Q: What surface of the target does this binder cover?

A: Mostly beta strands, along with some adjoining loops, of a lipocalin-like domain-containing protein from Actinomycetes.

Q: Here is the target: MSDDLVPFLGHWVLDPARSAYTGGNPPRSGHYDLRLDGDRLVVSIEGVLGSGDPIRTGYTLDLWQDTPMSVGAVDRVRTVVEPRRFCTIAYAGAQAVARAWRILGNLNEMTIVQSAPDVFGVWRDDVSVYRRQF

And here is the starting binder, a nanobody: EVQLVESGGGVVQPGGSLRLSCAASGFTLSFSDLYWYRQAAGIERELIAAISDEGATRYVDSVKGRFTISRDNSENTMYLQMNSLRAEDTGLYYCATLRYTFIFPPKSYWGQGTLVTVSS

This is the structural model for those sequences.
């Protein structure tokens, strides 16, 4: 499991021109950092929204159990690791309210497909394309 | 911090009008899809109107022709004009953003609600 995460580790830079968002307002820039801290995956994100507003955030994921989390209505996140992709699933109680697959196209390209239901319960996808930064 | 604050609620007679406002701080509305919900006592929140970042609007059937959602990006504010109000429109009215797709998990931001009471 943690060996499957090794190709994901490092720093990634968003390619907004190759990304696609349902709202049609892509961020201007984004940086996505992945590192291991023992059996936990540390995610750090920073960037500039389409509005010009800066954002900096992050979280730490338990790999062997659900991660407690308090973000809006979300109370836990489940992490599933597979060869060349891993998923986080956010829950509000028993209900899944978002998921995000991180998918390696090659060792230097990661695509993140984040999905969430709209207010009518229809699941929609947003796609972020990242390139590795050395 | 990101904050949505509703205002403009009150007591009105059937057939009357109210205009609700939703002011945003900590983020720019001009790039967000925005929603109005209402919650009557003992009932789950229901979506009543939505406006996209490009200005497209949607309404549930029960408010079509009576309610108008709009946005003023220069004021960072969204509005709900409510005309021909009925007793069944009574409830707490919330504005919300429900999607923030760059960041996992996505955040929903909600105001605290403004009370609308329609009674004779």
């Amino acid at each position: 499991m943690s060996d499957d995460l090794v190709p994901f580790l490092g720093h990634w830079v968003l390619d907004p021109a190759r990304s696609a968002y349902t709202g049609g307002n892509p961020p201007r820039s984004g940086h996505y950092d992945l590192r291991l801290d023992g059996d936990r995956l540390v995610v750090s994100i920073e960037g500039v929204l389409g509005s010009g507003d800066p954002i900096r955030t992050g979280y730490t994921l338990d790999l062997w159990q659900d991660t407690p989390m308090s973000v809006g209505a979300v109370d836990r996140v489940r992490t599933v690791v597979e060869p060349r992709r891993f998923c986080t699933i956010a829950y509000a109680g028993a209900q899944a309210v978002a998921r995000a697959w991180r998918i390696l196209g090659n060792l230097n390209e990661m695509t993140i497909v984040q999905s969430a239901p709209d207010v009518f319960g229809v699941w929609r996808d947003d796609v972020s394309v990242y390139r590795r930064q050395f | 911090e990101v904050q949505l604050v509703e205002s403009g609620g009150g007591v009105v007679q059937p057939g009357g009008s109210l205009r609700l406002s939703c002011a945003a701080s900590g983020f720019t509305l001009s790039f967000s899809d925005l929603y109005w919900y209402r919650q009557a006592a003992g009932i789950e929140r229901e979506l009543i109107a939505a406006i996209s970042d490009e200005g497209a609007t949607r309404y549930v059937d029960s408010v079509k022709g009576r309610f108008t959602i709009s946005r003023d990006n220069s004021e960072n504010t969204m509005y709900l004009q409510m005309n021909s109000l009925r007793a069944e429109d009574t409830g707490l009215y919330y504005c919300a953003t429900l999607r923030y797709t760059f960041i996992f998990p996505p955040k929903s931001y909600w105001g605290q609600g403004t009370l609308v009471t329609v009674s004779s």

How should I read the comparisons?

A: Every structure and change in binding is a computed prediction, not a measurement. Each step mutates the best design so far and is compared with it. Numbering is sequential, not by an antibody scheme, and residues are the binder's unless assigned to the target.

Q: Does proline 105 to leucine impair binding?

A: Yes, predicted binding is impaired. In the CDR3 loop, Pro105 rests against target Met69, Val71 and Val74, whereas the leucine variant has no reliable placement. Both residues are nonpolar, so proline's compact, rigid ring may be what matters.

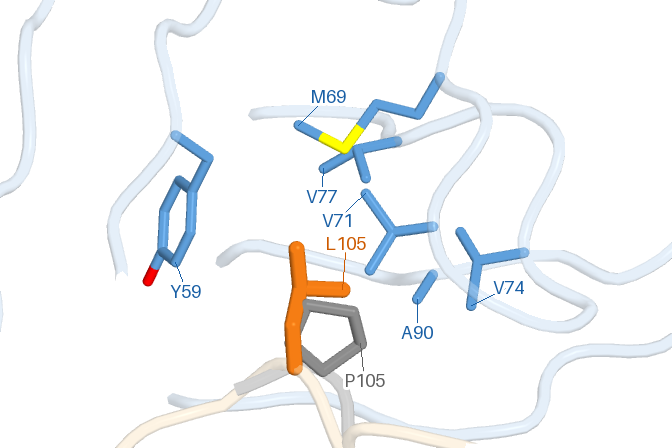
Proline 105 to leucine, with the old side chain gray, the new one orange, and target residues including Met69, Val71 and Val74 blue. Only one of the repeated predictions is pictured each time, with dashes for its possible hydrogen bonds; some don't hold up in repeat predictions, and the text doesn't count them.

Q: Is complex formation favoured or disfavoured by phenylalanine 31 to tyrosine with lysine 107 to isoleucine?

A: Favoured in the prediction, and both carry forward. In CDR1, Tyr31 keeps the contact with target Asn25 and adds target Ser51, polar neighbours that may suit its hydroxyl. In CDR3, Lys107 only grazes target Val71, while Ile107 settles against the nonpolar target Ile55. Either mutation could be responsible.

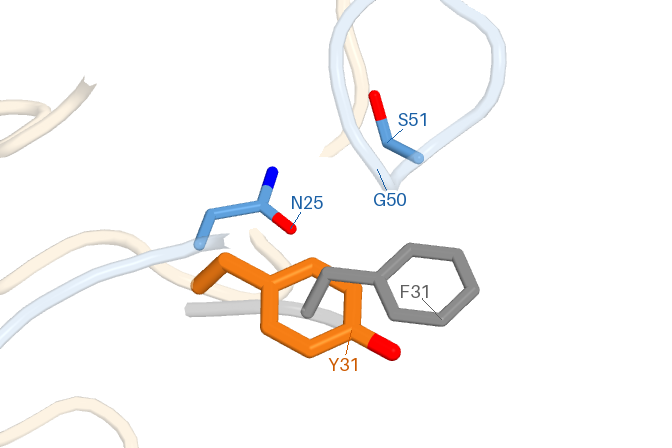
Phenylalanine 31 to tyrosine, beside target Asn25, Gly50 and Ser51.

Q: Is serine 52 to methionine with phenylalanine 104 to tryptophan predicted to strengthen or weaken binding?

A: Predicted to weaken it. In CDR2, Met52 loses serine's contact with target Val119 and merely brushes target Arg124. In CDR3, Trp104 occupies phenylalanine's site around target Val77, Ala90 and Ala98, but without the backbone hydrogen bonds to target Tyr59 and Gln114. Extra bulk at either position may shift the fit.

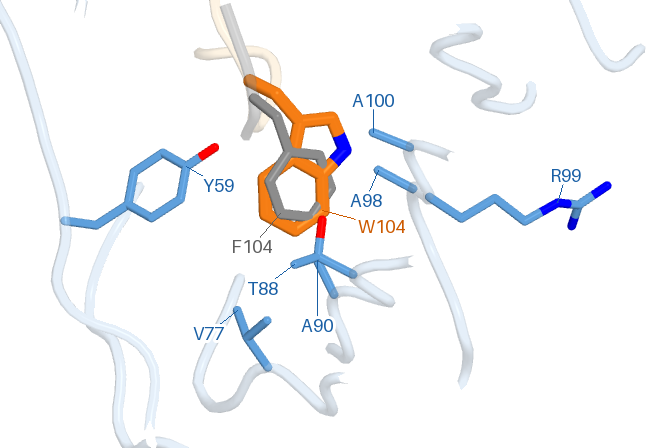
Phenylalanine 104 to tryptophan, among target Tyr59, Val77, Ala90 and Ala98.

Q: Does isoleucine 103 to asparagine with phenylalanine 104 to glutamine impair binding?

A: Yes, predicted binding is severely impaired. Ile103 lies against target Ile45, Ile55 and Thr57, and Phe104 also has largely nonpolar surroundings. With amides at both positions, no dependable complex emerges, plausibly because hydrophobic packing is lost.

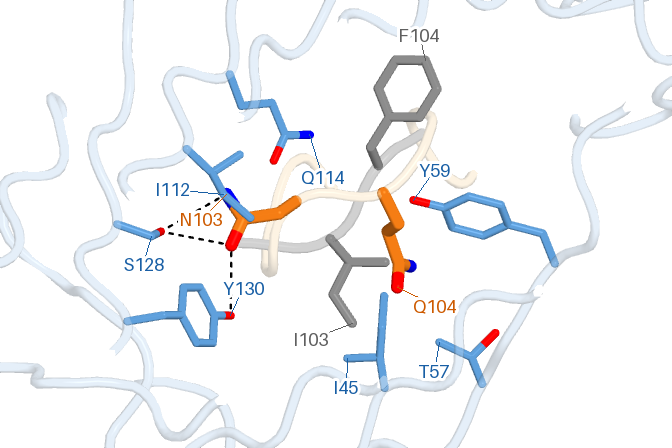
Isoleucine 103 to asparagine and phenylalanine 104 to glutamine, near target Ile45, Tyr59 and Gln114.

Q: Is the complex favoured or disfavoured by phenylalanine 104 to tyrosine with isoleucine 107 to phenylalanine?

A: Strongly disfavoured in the model, which cannot place the binder with confidence. A hydroxyl may not suit the site of Phe104, or the larger ring at 107 may crowd target Ile55.

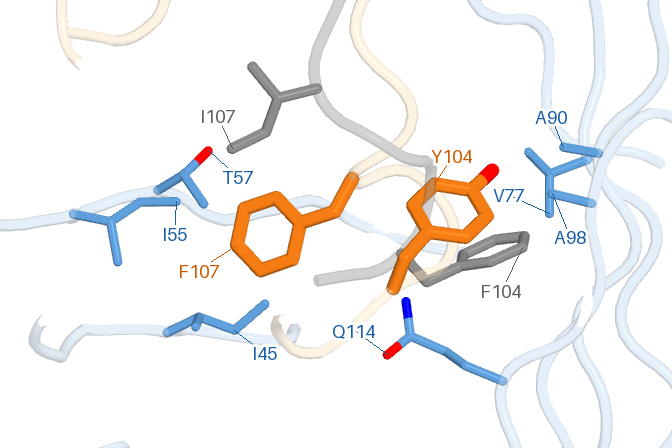
Phenylalanine 104 to tyrosine and isoleucine 107 to phenylalanine, with target Ile55, Val77 and Ala90.

Q: Should alanine 56 to tyrosine with isoleucine 103 to arginine strengthen or weaken binding?

A: It is predicted to weaken it greatly. Ala56 in CDR2 touches target Phe120, where tyrosine may be too large, and arginine brings charge to a position facing target isoleucines. The variant's own contacts are uncertain.

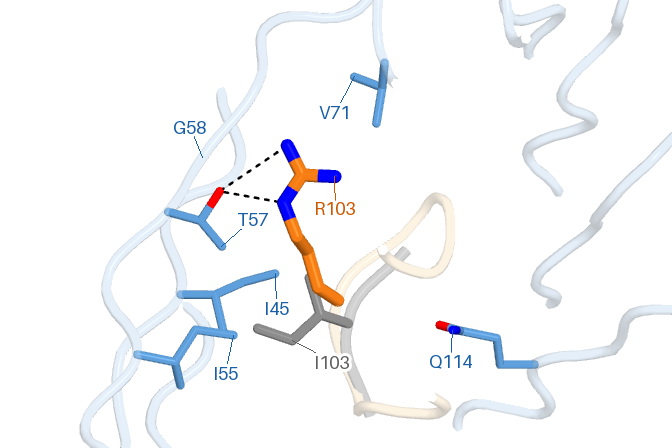
Isoleucine 103 to arginine, near target Ile45, Ile55 and Thr57.

Q: Does threonine 57 to isoleucine with isoleucine 107 to asparagine impair binding?

A: No; predicted binding stays about the same, and neither is kept. Position 57 in CDR2 hardly reaches target Phe120 with either side chain. Asn107 retains only a glancing contact with target Ile55, which suggests that close packing from 107 is dispensable.

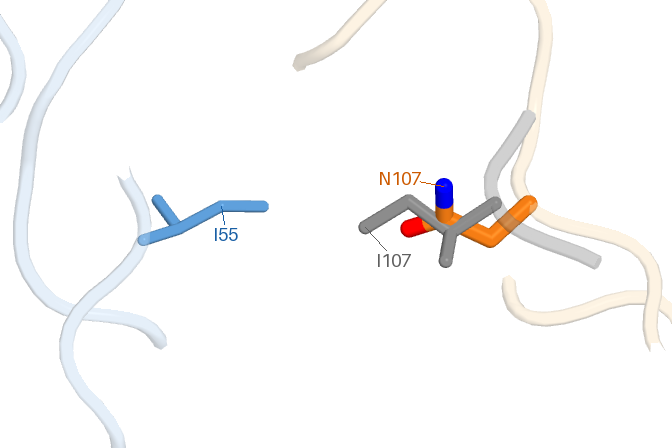
Isoleucine 107 to asparagine, beside target Ile55.

Q: Is complex formation favoured or disfavoured by isoleucine 103 to glutamate with proline 106 to glutamate?

A: Heavily disfavoured, as modelled, with no settled arrangement. Ile103 and Pro106, which leans on target Ala98, both make nonpolar contacts. Burying carboxylates there is probably costly, and losing proline may also loosen the loop.

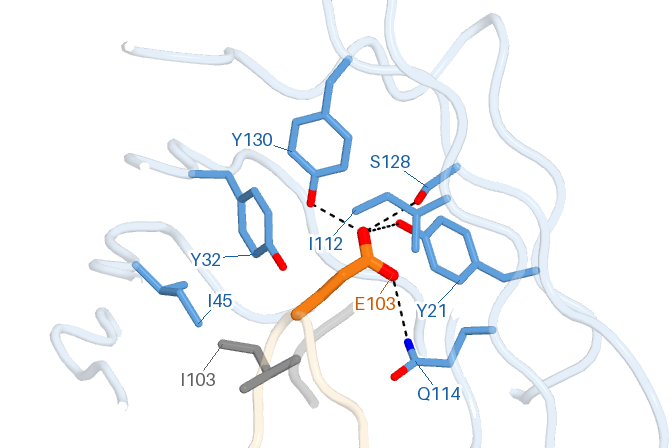
Isoleucine 103 to glutamate, near target Tyr21, Ile45 and Gln114.

Q: Would isoleucine 103 to serine with phenylalanine 104 to tyrosine strengthen or weaken binding?

A: It is expected to weaken it sharply, and the binder's position becomes unclear. Serine is probably too small and polar to cover target Ile45 and Ile55, although the accompanying tyrosine could account for the loss.

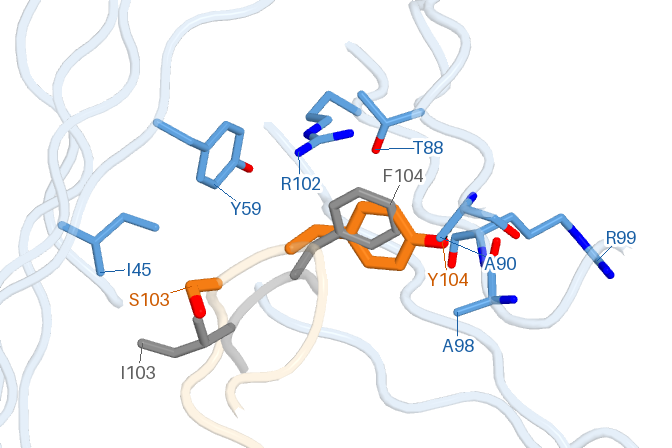
Isoleucine 103 to serine and phenylalanine 104 to tyrosine, with target Ile45, Tyr59 and Ala90.

Q: Does tyrosine 31 to histidine with phenylalanine 104 to tyrosine impair binding?

A: Yes, computed binding is far weaker, with no trustworthy contacts to inspect. Histidine may not span target Asn25 and Ser51 as Tyr31 does, but suspicion falls on Tyr104, which recurs in these large losses.

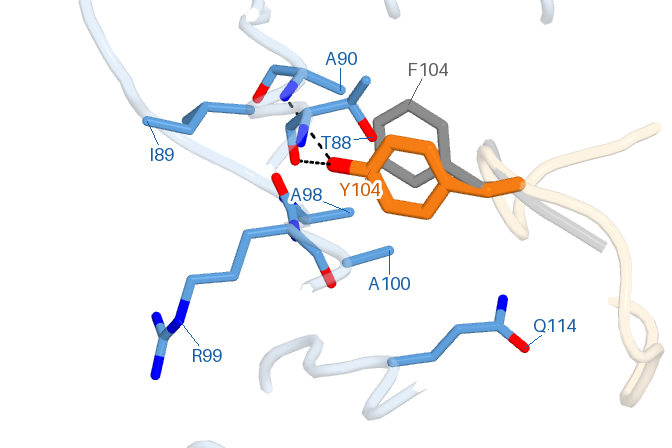
Phenylalanine 104 to tyrosine, among target Thr88, Ala90 and Ala98.

Q: Is the complex favoured or disfavoured by aspartate 33 to asparagine with tyrosine 100 to methionine?

A: Favoured by the model, so both join the best design so far. Asn33 in CDR1 keeps the contact with target Val119 while shedding a charge beside that nonpolar residue. Met100 in CDR3 gives up tyrosine's hydrogen bond to the backbone of target Pro117, stays on target Ala116 and gains target Asp126. Its flexible chain may fit better, but the two effects cannot be separated.

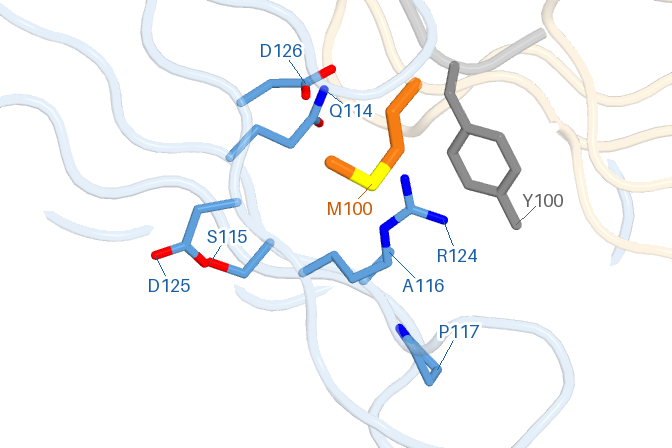
Tyrosine 100 to methionine, beside target Ala116, Pro117 and Asp126.

Q: Is phenylalanine 102 to serine predicted to strengthen or weaken binding?

A: Predicted to weaken it. This CDR3 ring covers a broad patch including target Tyr21, Pro27, Ile45 and Ile55, whereas serine only skims the surface. A new salt bridge from binder Arg99 to target Asp53 apparently cannot compensate.

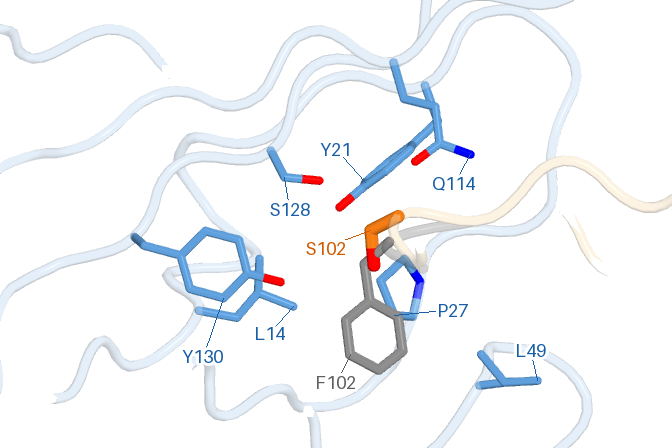
Phenylalanine 102 to serine, near target Tyr21, Pro27 and Tyr130.

Q: Does threonine 101 to tyrosine impair binding?

A: Yes, modelled binding is impaired. The backbone hydrogen bond to target Gln114 survives, but neighbouring Met100, Phe104 and Pro105 lose their packing against target Asp126, Gln114 and Ala90, respectively. The larger ring may nudge CDR3 out of place.

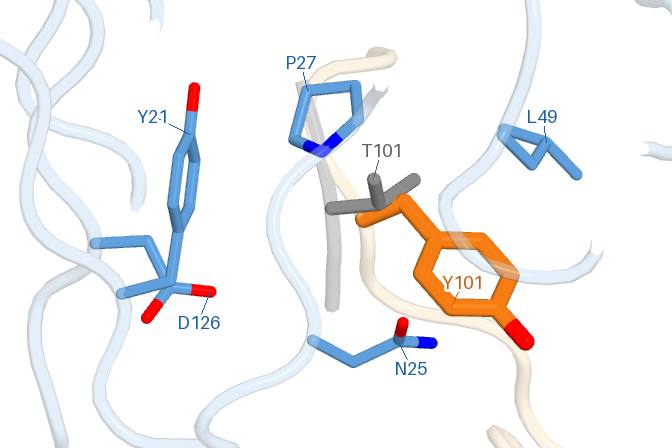
Threonine 101 to tyrosine, near target Tyr21, Asn25 and Pro27.

Q: Is complex formation favoured or disfavoured by arginine 99 to histidine?

A: Favoured in the prediction, and the mutation is kept. Arg99 in CDR3 scarcely meets target Asn25 and Leu49, while His99 sits against that leucine. Thr28 also gains contact with target Ser51, and Ile107 with target Leu49. A compact, mostly neutral ring may let these surfaces close together.

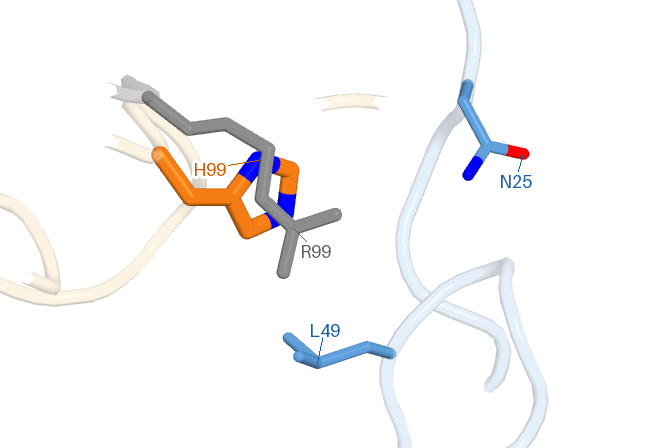
Arginine 99 to histidine, beside target Asn25 and Leu49.

Q: Should threonine 28 to asparagine strengthen or weaken binding?

A: It is predicted to weaken it greatly. Thr28 in CDR1 touches target Ser51 and hydrogen-bonds to target Asp53 through both backbone and side chain. Asn28 makes no lasting contact, and Tyr31 loses target Ser51 too. Threonine's particular geometry seems to matter beyond its polarity.

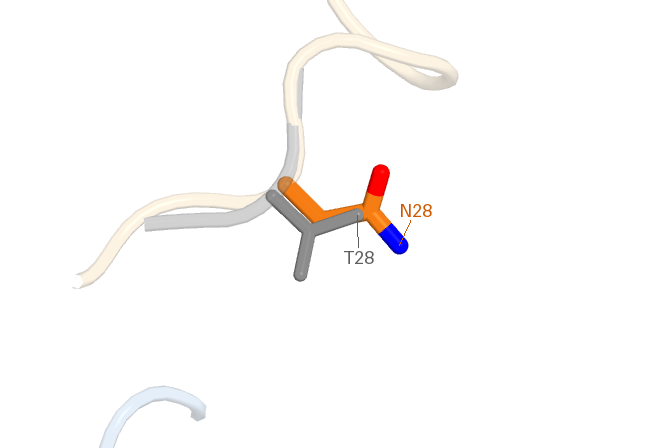
Threonine 28 to asparagine, with the old binder laid onto the new pose and no target residue close enough to draw.

Q: Does phenylalanine 104 to tyrosine impair binding on its own?

A: Yes, predicted binding is severely impaired, leaving no convincing docked structure. The only addition is a hydroxyl, which probably lacks a suitable partner or room around target Val77, Ala90 and Ala100. The larger tryptophan can still occupy that site, so size alone is an unlikely explanation.

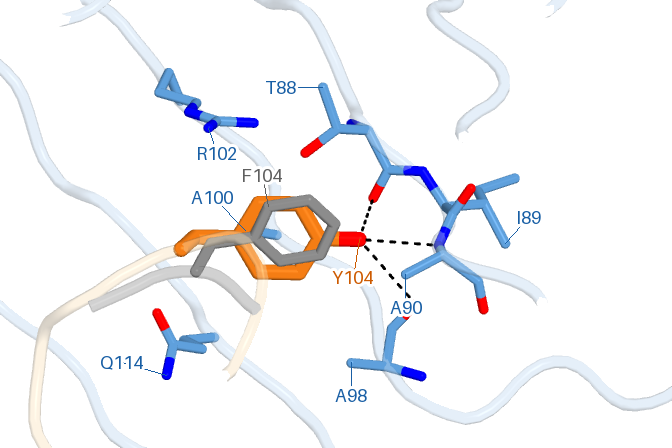
Phenylalanine 104 to tyrosine, with target Ala90, Ala98 and Ala100.

Q: Is the complex favoured or disfavoured by glutamate 54 to aspartate with isoleucine 103 to aspartate?

A: Strongly disfavoured, as computed, and the binding mode is unresolved. Glu54 in CDR2 has no consistent target contact, so the likelier cause is a charge replacing the hydrophobic Ile103, though no step changes 103 alone.

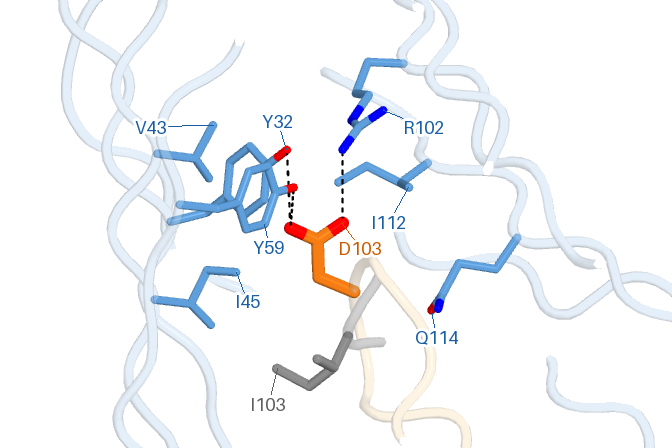
Isoleucine 103 to aspartate, near target Val43, Ile45 and Tyr59.

Q: Would tyrosine 31 to asparagine with alanine 50 to leucine strengthen or weaken binding?

A: It is expected to weaken it sharply. Asn31 only brushes target Asn25 and Ser51, where tyrosine lies snugly. In CDR2, Leu50 meets target Phe120 in place of target Val119, and Asn33 and Ser52 lose that valine as well. Shorter reach at 31 and crowding at 50 could both contribute.

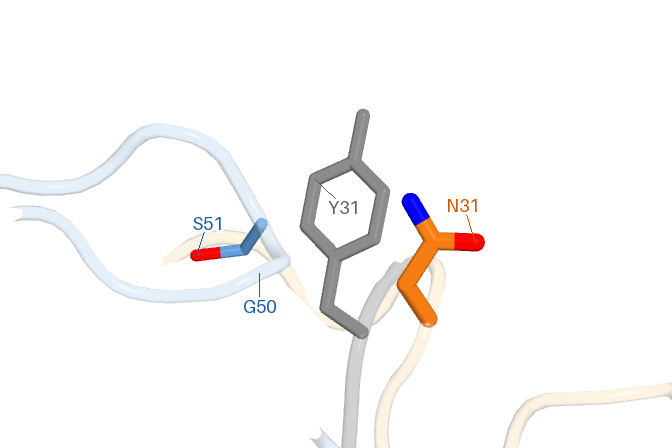
Tyrosine 31 to asparagine, near target Gly50 and Ser51, with the old binder laid onto the new pose.

Q: Which variant ranks highest overall?

A: This one: EVQLVESGGGVVQPGGSLRLSCAASGFTLSYSNLYWYRQAAGIERELIAAISDEGATRYVDSVKGRFTISRDNSENTMYLQMNSLRAEDTGLYYCATLHMTFIFPPISYWGQGTLVTVSS

It carries phenylalanine 31 to tyrosine, aspartate 33 to asparagine, arginine 99 to histidine, tyrosine 100 to methionine and lysine 107 to isoleucine. Its predicted binding is far better than the start's, though confidence in the interface is moderate.

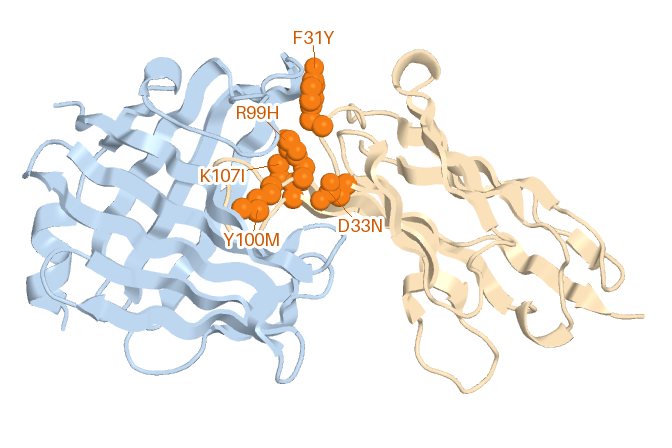
The whole final complex, with the target pale blue, the binder pale orange and side chains that differ from the start as orange spheres.

Q: What does this target want from a binder?

A: The predictions favour a hydrophobic CDR3 against the target's strands: Phe102 and Ile103 on target Ile45 and Ile55, Phe104 in the alanine-rich site, and Pro105 on target Met69 and Val71. The loop's backbone hydrogen-bonds to target Tyr59 and Gln114.

Around that core, they favour Thr28 bonding to target Asp53 and a compact His99 on target Leu49. Tyr31, Asn33 and Met100 are supported only by paired mutations, while 57 and 107 appear tolerant. They argue against tyrosine at 101 or 104, serine at 102, leucine at 105 and asparagine at 28. Less directly, they also discourage polar or charged residues at 103 and bulk at 50 and 52, beside target Val119.